# Designing a nanobody against tubulin-specific chaperone A

The target, tubulin-specific chaperone A: MSAEARQLKIKTGVVKRLAKEITMYQKEAEKQQARIQNLIDTGADEHDVRKQKEVLQESLVMIPDTQRRLQEAFADLEEFTQTVTDLKETPEFEAASAILEEARPQLSAEY

The starting nanobody: QVQLVESGGGSVQAGGSLRLSCAASGNASSLKYMGWFRQGPGKEREGVASILRRFDVTYYTDSVKGRFTISQDNAKNTIYLQMNSLKPEDTAMYFCAGSSRRLRLSVTLANFAYWGRGTQVTVSS

The predicted pose of the binder on its target:
């Protein structure tokens, strides 16, 4: 495996991880909002509602930061693929191209 | 369509306070998040604070945390920014912004689709 193919694999992994993290934070935030609503509907103590709102805030704050990191990692991988076009037939290049296509909608995503 | 109108700007001495208001009209109920941004002379527009309207969950940029408070009046579709302990560095045009996206509690420009025209805040030493 060439040094460039190794770099493709590393950069691809960073993009994959960040894209997955965004999805996980969004799903967690949806669950937390449903939990808050249920606490309100069942007349739960004000303290418990407040604690759940703090948890939601933490999750929601992570989404924009993770999106920024994904944009940076995506640009880095995309630029690198343009410099190593002689590797187009490698599995590493195919994986990088696939994640760039899959993750592109997440760069400005609405969920 | 949604219109956002800011008010409450003005001039104040360092250490003073101001309260900004932003009234949303039109299809204002579609806004899930609202927030405040600012742009100082020769600077890029930066986020200040945002609020998730459904549960009053707030977010602040570090530079204003503890000094500024975002709040809302749901009946009036209005958000507020209480600015205390003002510094000359807070001098800027302040903009109200809104988003219909559900999962945005941030102060990132790209996350907000609706913008007001701004209100000037000037803090003198």
């Amino acid at each position: 495996m060439s040094a460039e193919a190794r770099q493709l694999k590393i950069k691809t992994g960073v993009v994959k991880r960040l894209a997955k993290e965004i999805t996980m934070y969004q799903k967690e935030a949806e669950k937390q909002q449903a939990r808050i609503q249920n606490l309100i509907d069942t007349g739960a103590d004000e303290h418990d509602v407040r604690k759940q709102k703090e948890v939601l805030q933490e999750s929601l704050v992570m989404i924009p930061d993770t999106q920024r990191r994904l944009q940076e990692a995506f640009a880095d991988l995309e630029e690198f693929t343009q410099t190593v076009t002689d590797l187009k037939e490698t599995p590493e290049f195919e994986a990088a191209s696939a994640i760039l296509e899959e993750a592109r909608p997440q760069l400005s995503a609405e969920y | 369509q949604v219109q956002l109108v800011e008010s409450g700007g003005g001039s104040v001495q360092a250490g003073g306070s101001l309260r900004l208001s932003c009234a949303a009209s039109g299809n204002a109920s579609s806004l899930k998040y609202m927030g405040w941004f600012r742009q100082g002379p020769g600077k890029e527009r930066e986020g200040v604070a945002s609020i998730l309207r459904r549960f009053d969950v707030t977010y602040y940029t570090d530079s204003v945390k503890g000094r500024f408070t975002i709040s809302q009046d749901n009946a009036k579709n209005t958000i507020y920014l209480q600015m205390n302990s003002l510094k000359p560095e807070d001098t800027a045009m302040y903009f109200c912004a809104g988003s219909s996206r559900r999962l945005r509690l941030s102060v990132t420009l790209a996350n907000f689709a609706y913008w007001g025209r701004g209100t000037q805040v000037t803090v003198s030493s």

The site is mostly helical. One target stretch runs from Gln26 to Ile40 and another from Lys53 to Arg68, including the nonpolar Leu56, Leu60, Val61, Ile63 and Pro64. A loop adds Glu110 and Tyr111.

Numbering is sequential along each chain and follows no antibody scheme. All structures and binding effects here are predicted by computation, and none is measured in a laboratory.

## Step 1: F55Q

Problem: What happens when Phe55, in the binder's CDR2 loop, becomes glutamine?

Solution: F55Q is predicted to be deleterious. Phe55 lies against target Gln33, Ile36 and Ile40, and its backbone hydrogen-bonds to target Lys53. With glutamine, the nanobody cannot be placed reliably, probably because a polar amide covers the two isoleucines poorly. The starting design stays.

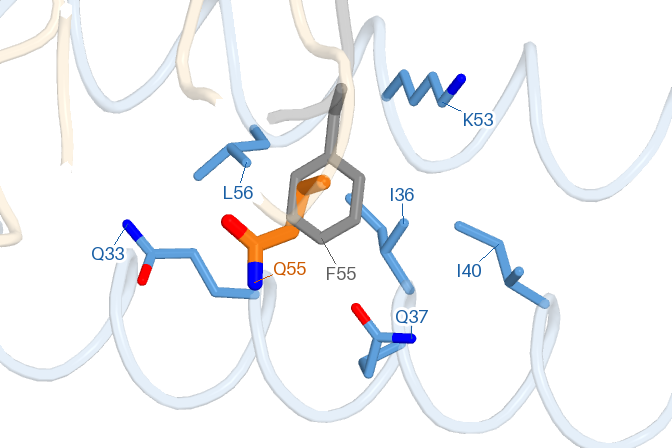
F55Q near target Gln33, Ile36 and Ile40, with the old side chain gray, the new one orange and target residues blue. The close-ups each come from a single predicted structure, whose polar contacts are dashed; the text goes by what most predictions agree on, which may be fewer bonds.

## Step 2: T108I

Problem: How does the binder fare with isoleucine replacing Thr108 in CDR3?

Solution: T108I is a predicted loss. Thr108 only grazes target Pro64, yet the mutant has no dependable bound arrangement. So faint a contact does not explain the result. Threonine stays.

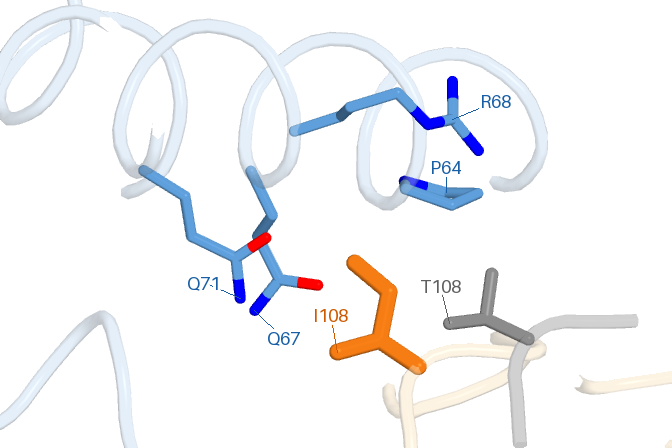
T108I beside target Pro64, Gln67, Arg68 and Gln71.

## Step 3: L52Y, R104F, T108D and N111F

Problem: What follows when L52Y in CDR2 joins R104F, T108D and N111F in CDR3?

Solution: Together they are predicted to boost binding greatly. Binder Leu52 only brushes target Gln33, Leu56 and Leu60, whereas Tyr52 packs against all three and hydrogen-bonds to Gln33. Binder Arg104 and Asn111 make marginal contacts, while both phenylalanines rest on target Pro64. Asp108 has no lasting partner.

Elsewhere, binder Arg54 gains a hydrogen bond to target Gln33, and binder Leu105 gains packing on target Val61 and a backbone-to-backbone hydrogen bond with Leu60. The aromatic rings plausibly cover nonpolar surface better, but this step cannot divide the credit. All four mutations carry forward.

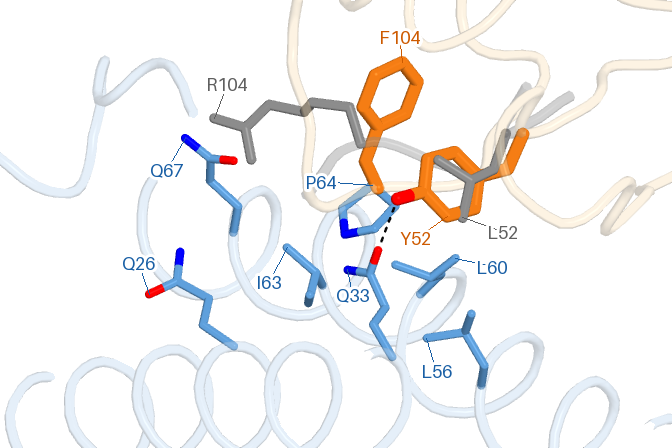
L52Y and R104F among target Gln33, Leu56, Leu60 and Pro64.

## Step 4: Y33R, F55S, Y59F and R101K

Problem: Suppose the binder takes Y33R in CDR1, F55S and Y59F in CDR2, and R101K in CDR3. What do you expect?

Solution: This variant is far less likely to bind, by the model. Beforehand, binder Tyr33 skims target Leu60, Phe55 covers a target patch around Ile36 and Ile40, Tyr59 meets target Val61, and Arg101 meets target Glu110. Afterward, no convincing complex emerges. Losing the Phe55 ring is a reasonable suspect, given step 1, but any of the four may contribute. None is kept.

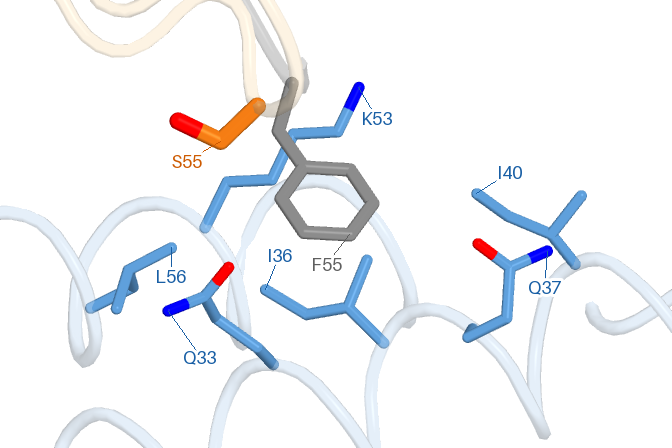
F55S laid onto the earlier design's pose, near target Ile36, Ile40 and Leu56.

## Step 5: R102K

Problem: Does it matter if lysine replaces Arg102 in CDR3, preserving the positive charge?

Solution: R102K is predicted to be beneficial. Arginine hardly reaches target Tyr111, while lysine settles against it. Its slimmer tip may let the aliphatic chain approach the tyrosine more closely. Lys102 joins the best design so far.

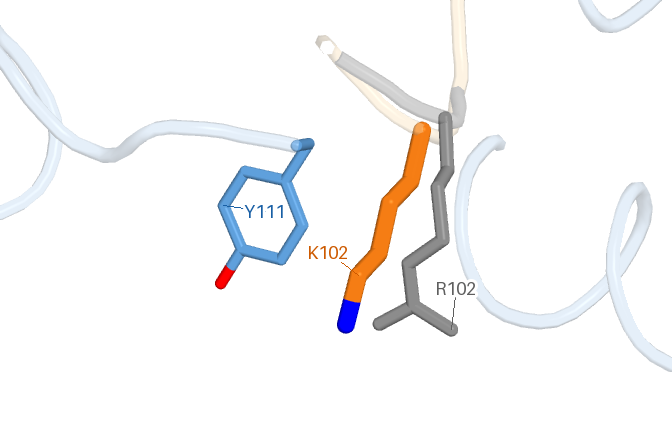
R102K next to target Tyr111.

## Step 6: F104S

Problem: What comes of exchanging the ring of Phe104, in CDR3, for a small, polar serine?

Solution: The result is a predicted gain. Ser104 keeps the contact with target Pro64 and adds a hydrogen bond to the backbone of target Tyr111. A large ring thus seems unnecessary where a short hydroxyl group can link to the target loop.

Other binder residues adjust. Phe55 picks up target Leu56, the Thr58 backbone bonds to target Gln57, and Leu103 trades target Glu30 for Ile63. Ser104 is carried forward.

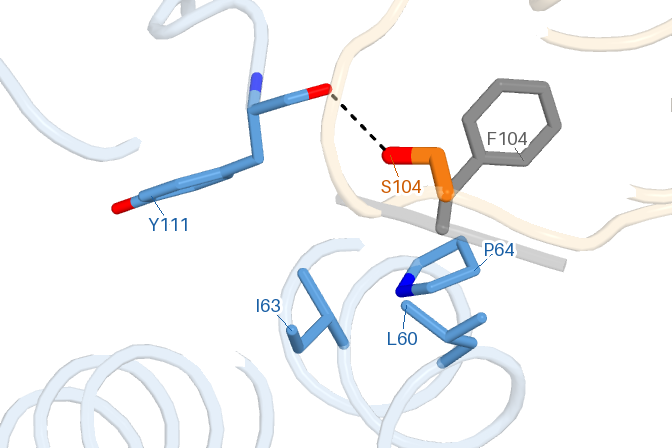
F104S with target Leu60, Ile63, Pro64 and Tyr111.

## Step 7: K102F

Problem: How does phenylalanine compare with Lys102 in CDR3?

Solution: K102F is predicted to diminish binding sharply. In the best design so far, Lys102 and target Tyr111 share a hydrogen bond between their backbones, and the mutant finds no reliable placement. Phenylalanine has the same backbone groups, so its bulk or lack of charge may be unsettling the loop. Lysine remains.

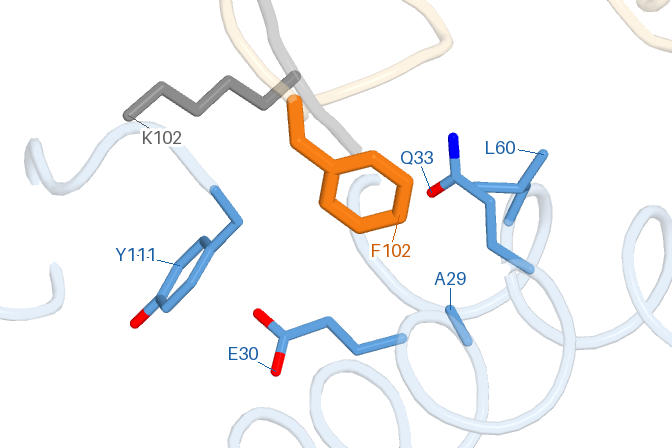
K102F with target Ala29, Glu30, Gln33, Leu60 and Tyr111.

## Step 8: R54Q

Problem: Arginine and glutamine both donate hydrogen bonds. What does R54Q do in CDR2?

Solution: It makes the nanobody less likely to bind, by the model. Arg54 hydrogen-bonds to target Gln33 and Gln37, but Gln54 merely brushes them, probably because it is shorter. Binder Leu103 also loses its packing on target Ile63. Arginine is retained.

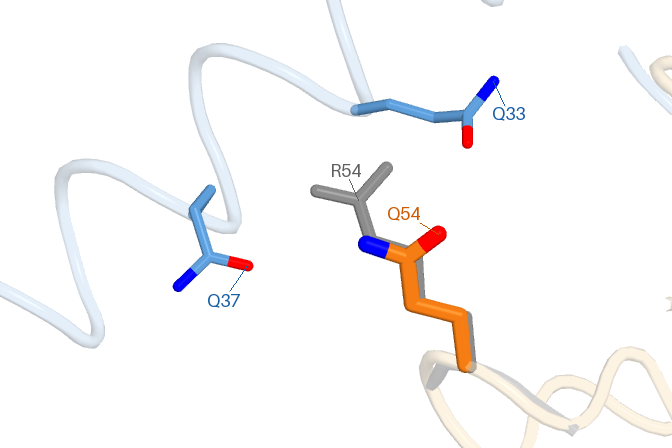
R54Q facing target Gln33 and Gln37.

## Step 9: Y52N, R101G, S104I and F111Y

Problem: What is the net effect of Y52N in CDR2 with R101G, S104I and F111Y in CDR3?

Solution: The set brings a large predicted loss. Asn52 keeps only a trace of contact with target Leu60, Gly101 scarcely meets target Glu110, and Ile104 lacks serine's hydrogen bond to the target loop. Also gone are the links from binder Arg54, Thr58 and Leu103 to target Gln33, Gln57 and Ile63, respectively.

The binder's new Tyr111 holds target Pro64, adds Ala109 and hydrogen-bonds to Gln67, and binder Leu103 regains target Glu30. These additions apparently cannot offset the losses, though no single mutation can be blamed. All four are dropped.

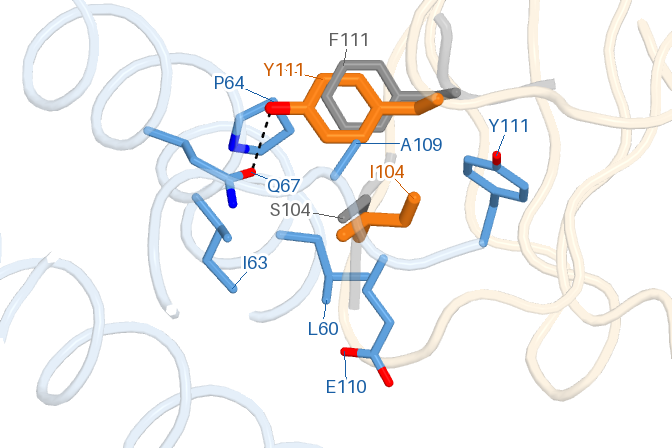
F111Y and S104I near target Pro64, Gln67, Ala109 and Tyr111.

## Step 10: L103N

Problem: What if Leu103 in CDR3 becomes asparagine, similar in size but polar?

Solution: L103N is predicted to be strongly deleterious. Leucine nestles among target Gln26, Leu60, Ile63 and Tyr111, bridging both helical stretches and the loop. Asparagine instead hydrogen-bonds to target Gln33, while binder Thr58 loses its bond to target Gln57 and binder Phe111 leaves target Pro64. The new hydrogen bond seems a poor exchange for such central packing. Leucine stays.

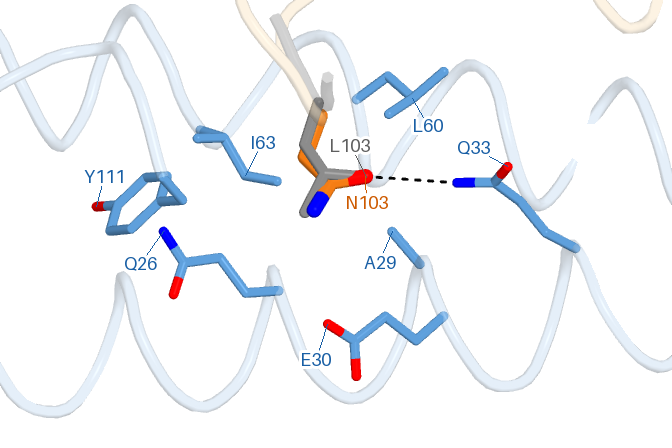
L103N amid target Gln26, Gln33, Leu60, Ile63 and Tyr111.

## Step 11: Y52A, R54K, T58S and L105S

Problem: Where do Y52A, R54K and T58S in CDR2, plus L105S in CDR3, leave the design?

Solution: By the model, it is much less likely to bind. Binder Tyr52 and Leu105 cover target Leu56, Leu60 and Val61 between them, while Arg54 and the Thr58 backbone bond to target glutamines. The variant yields no trustworthy complex. Stripping two large side chains from around target Leu60 is a plausible cause, although the four effects cannot be separated. The set is discarded.

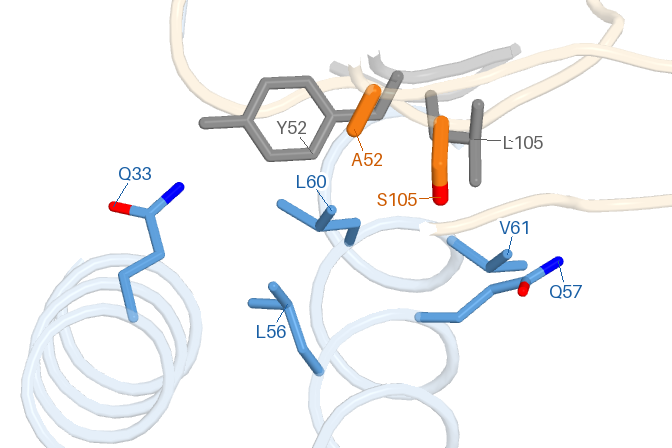
L105S and Y52A near target Gln33, Leu56, Leu60 and Val61.

## Step 12: R101H

Problem: How does histidine serve in place of Arg101 in CDR3?

Solution: R101H is predicted to diminish binding. Both residues lie against target Glu110, but with histidine, binder Ser104 loses its hydrogen bond to the target Tyr111 backbone. Shorter and mostly uncharged, histidine may hold this acidic loop less well. Arg101 stays.

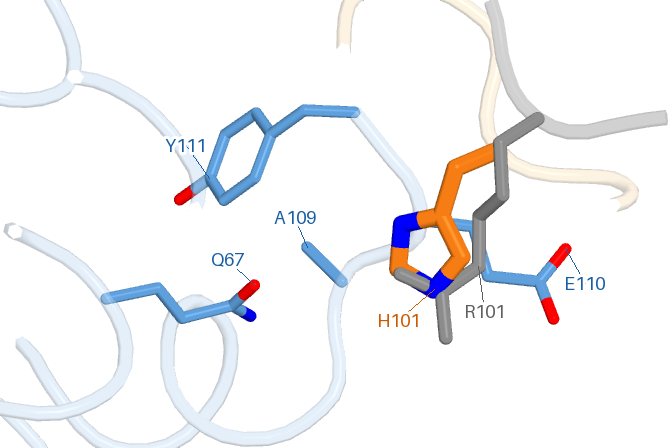
R101H beside target Ala109, Glu110 and Tyr111.

## Step 13: D108N

Problem: What happens when asparagine removes the negative charge of Asp108 in CDR3?

Solution: D108N is predicted to be neutral. Aspartate has only a glancing contact with target Arg68, and asparagine has no persistent one, suggesting that this charge contributes little. The best design so far keeps Asp108.

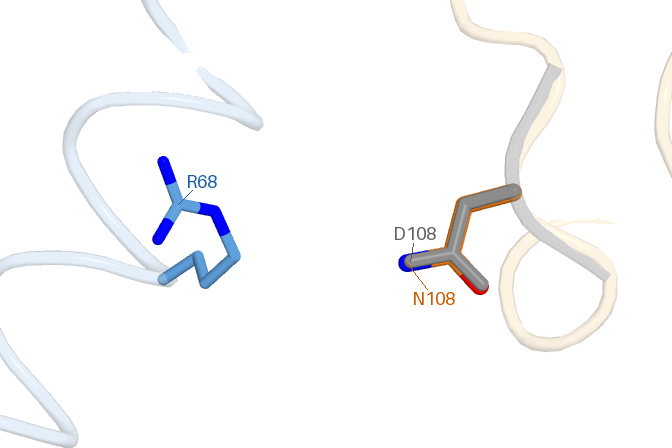
D108N near target Arg68.

## Step 14: Y52L

Problem: What does returning Tyr52 in CDR2 to its original leucine do?

Solution: The reversal is a predicted loss. Leucine cannot make tyrosine's hydrogen bond to target Gln33 and only skims Leu56 and Leu60. Binder Arg54 loses its bond to target Gln33, Phe55 its packing on target Leu56, and Lys102 its backbone bond with target Tyr111. This isolates one mutation from step 3 and suggests that tyrosine also steadies the contacts around it. Tyr52 is kept.

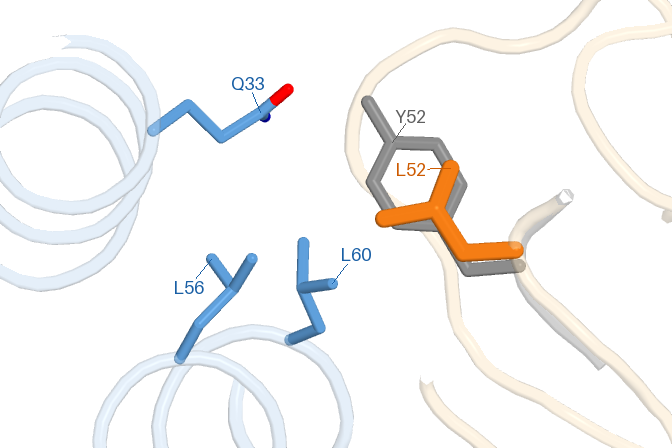
Y52L with target Gln33, Leu56 and Leu60.

## Step 15: Y59D

Problem: How does the binder respond when Tyr59 in CDR2 becomes aspartate?

Solution: Y59D is predicted to be highly deleterious. Tyrosine leans on target Val61, and with aspartate the bound position becomes uncertain. A short, charged side chain is presumably ill suited to covering valine's methyl groups. Tyrosine remains.

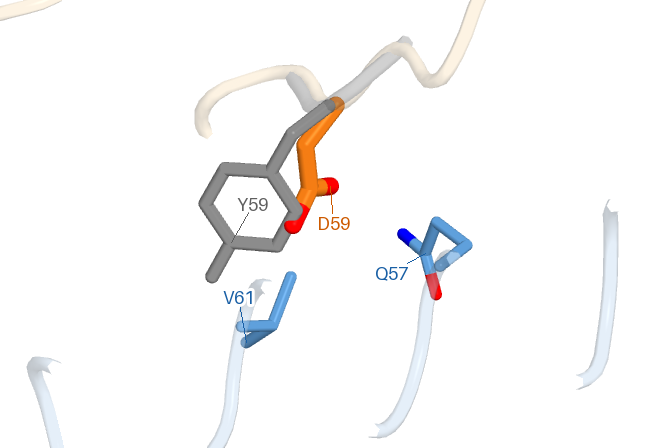
Y59D laid onto the earlier design's pose, beside target Gln57 and Val61.

## Step 16: R101I

Problem: What do you expect from a branched, nonpolar isoleucine in place of Arg101 in CDR3?

Solution: A large predicted loss follows. Arg101 rests against target Glu110, whereas the mutant cannot be positioned with confidence. Isoleucine offers glutamate neither charge nor hydrogen bonding, which may be why it fares worse than histidine. Arginine is retained.

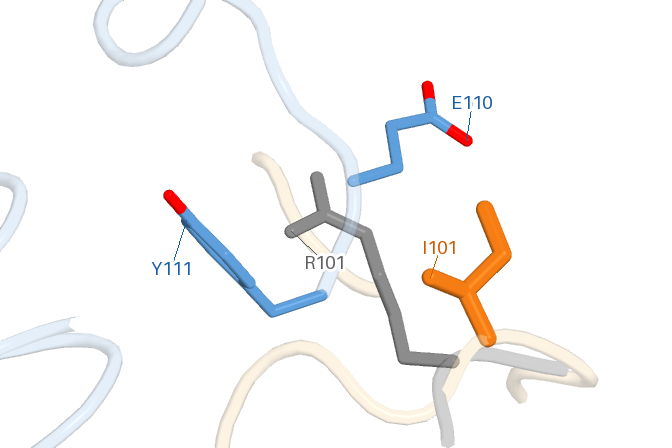
R101I laid onto the earlier design's pose, near target Glu110 and Tyr111.

## The final design: L52Y, R102K, R104S, T108D and N111F

The best design overall is the one from step 6: QVQLVESGGGSVQAGGSLRLSCAASGNASSLKYMGWFRQGPGKEREGVASIYRRFDVTYYTDSVKGRFTISQDNAKNTIYLQMNSLKPEDTAMYFCAGSSRKLSLSVDLAFFAYWGRGTQVTVSS

By the model, it is far more likely to bind than the starting nanobody, and its interface is predicted with confidence.

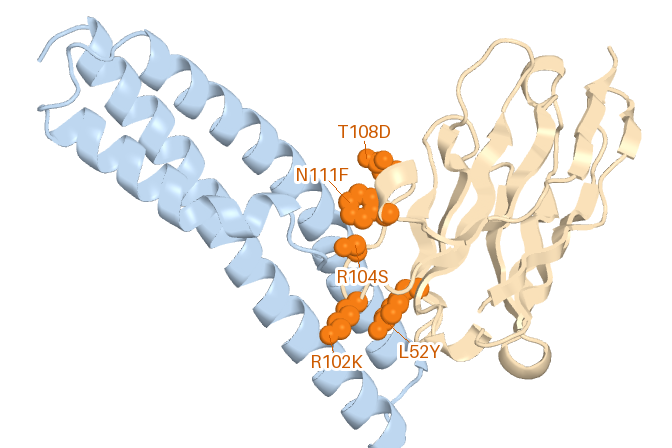
The whole final complex, with the target pale blue, the binder pale orange and side chains that differ from the start as orange spheres.

## What this target wants from a binder

In CDR2, the predictions favor aromatic side chains over the target's nonpolar helical surface: Tyr52 on target Leu56 and Leu60, Phe55 on target Ile36 and Ile40, and Tyr59 on target Val61. They also favor polar groups with reach, as binder Tyr52 and Arg54 provide for the target's glutamines.

In CDR3, they favor a hydrophobic Leu103 between the helices and the loop. Binder Leu105 on target Leu60 and Val61, and binder Phe111 on target Pro64, extend that packing, though neither is tested alone. Facing target Glu110 and Tyr111, the preferred residues are a long, positive Arg101, a slender Lys102 and a small, hydrogen-bonding Ser104. Binder position 108 accepts aspartate or asparagine about equally.

The predictions argue against trading the binder's Phe55, Tyr59 or Leu103 for polar residues such as glutamine, aspartate or asparagine, against shortening Arg54 or Arg101, and against phenylalanine at 102 or isoleucine at 108. They favor a new hydrogen bond when the packing around it survives.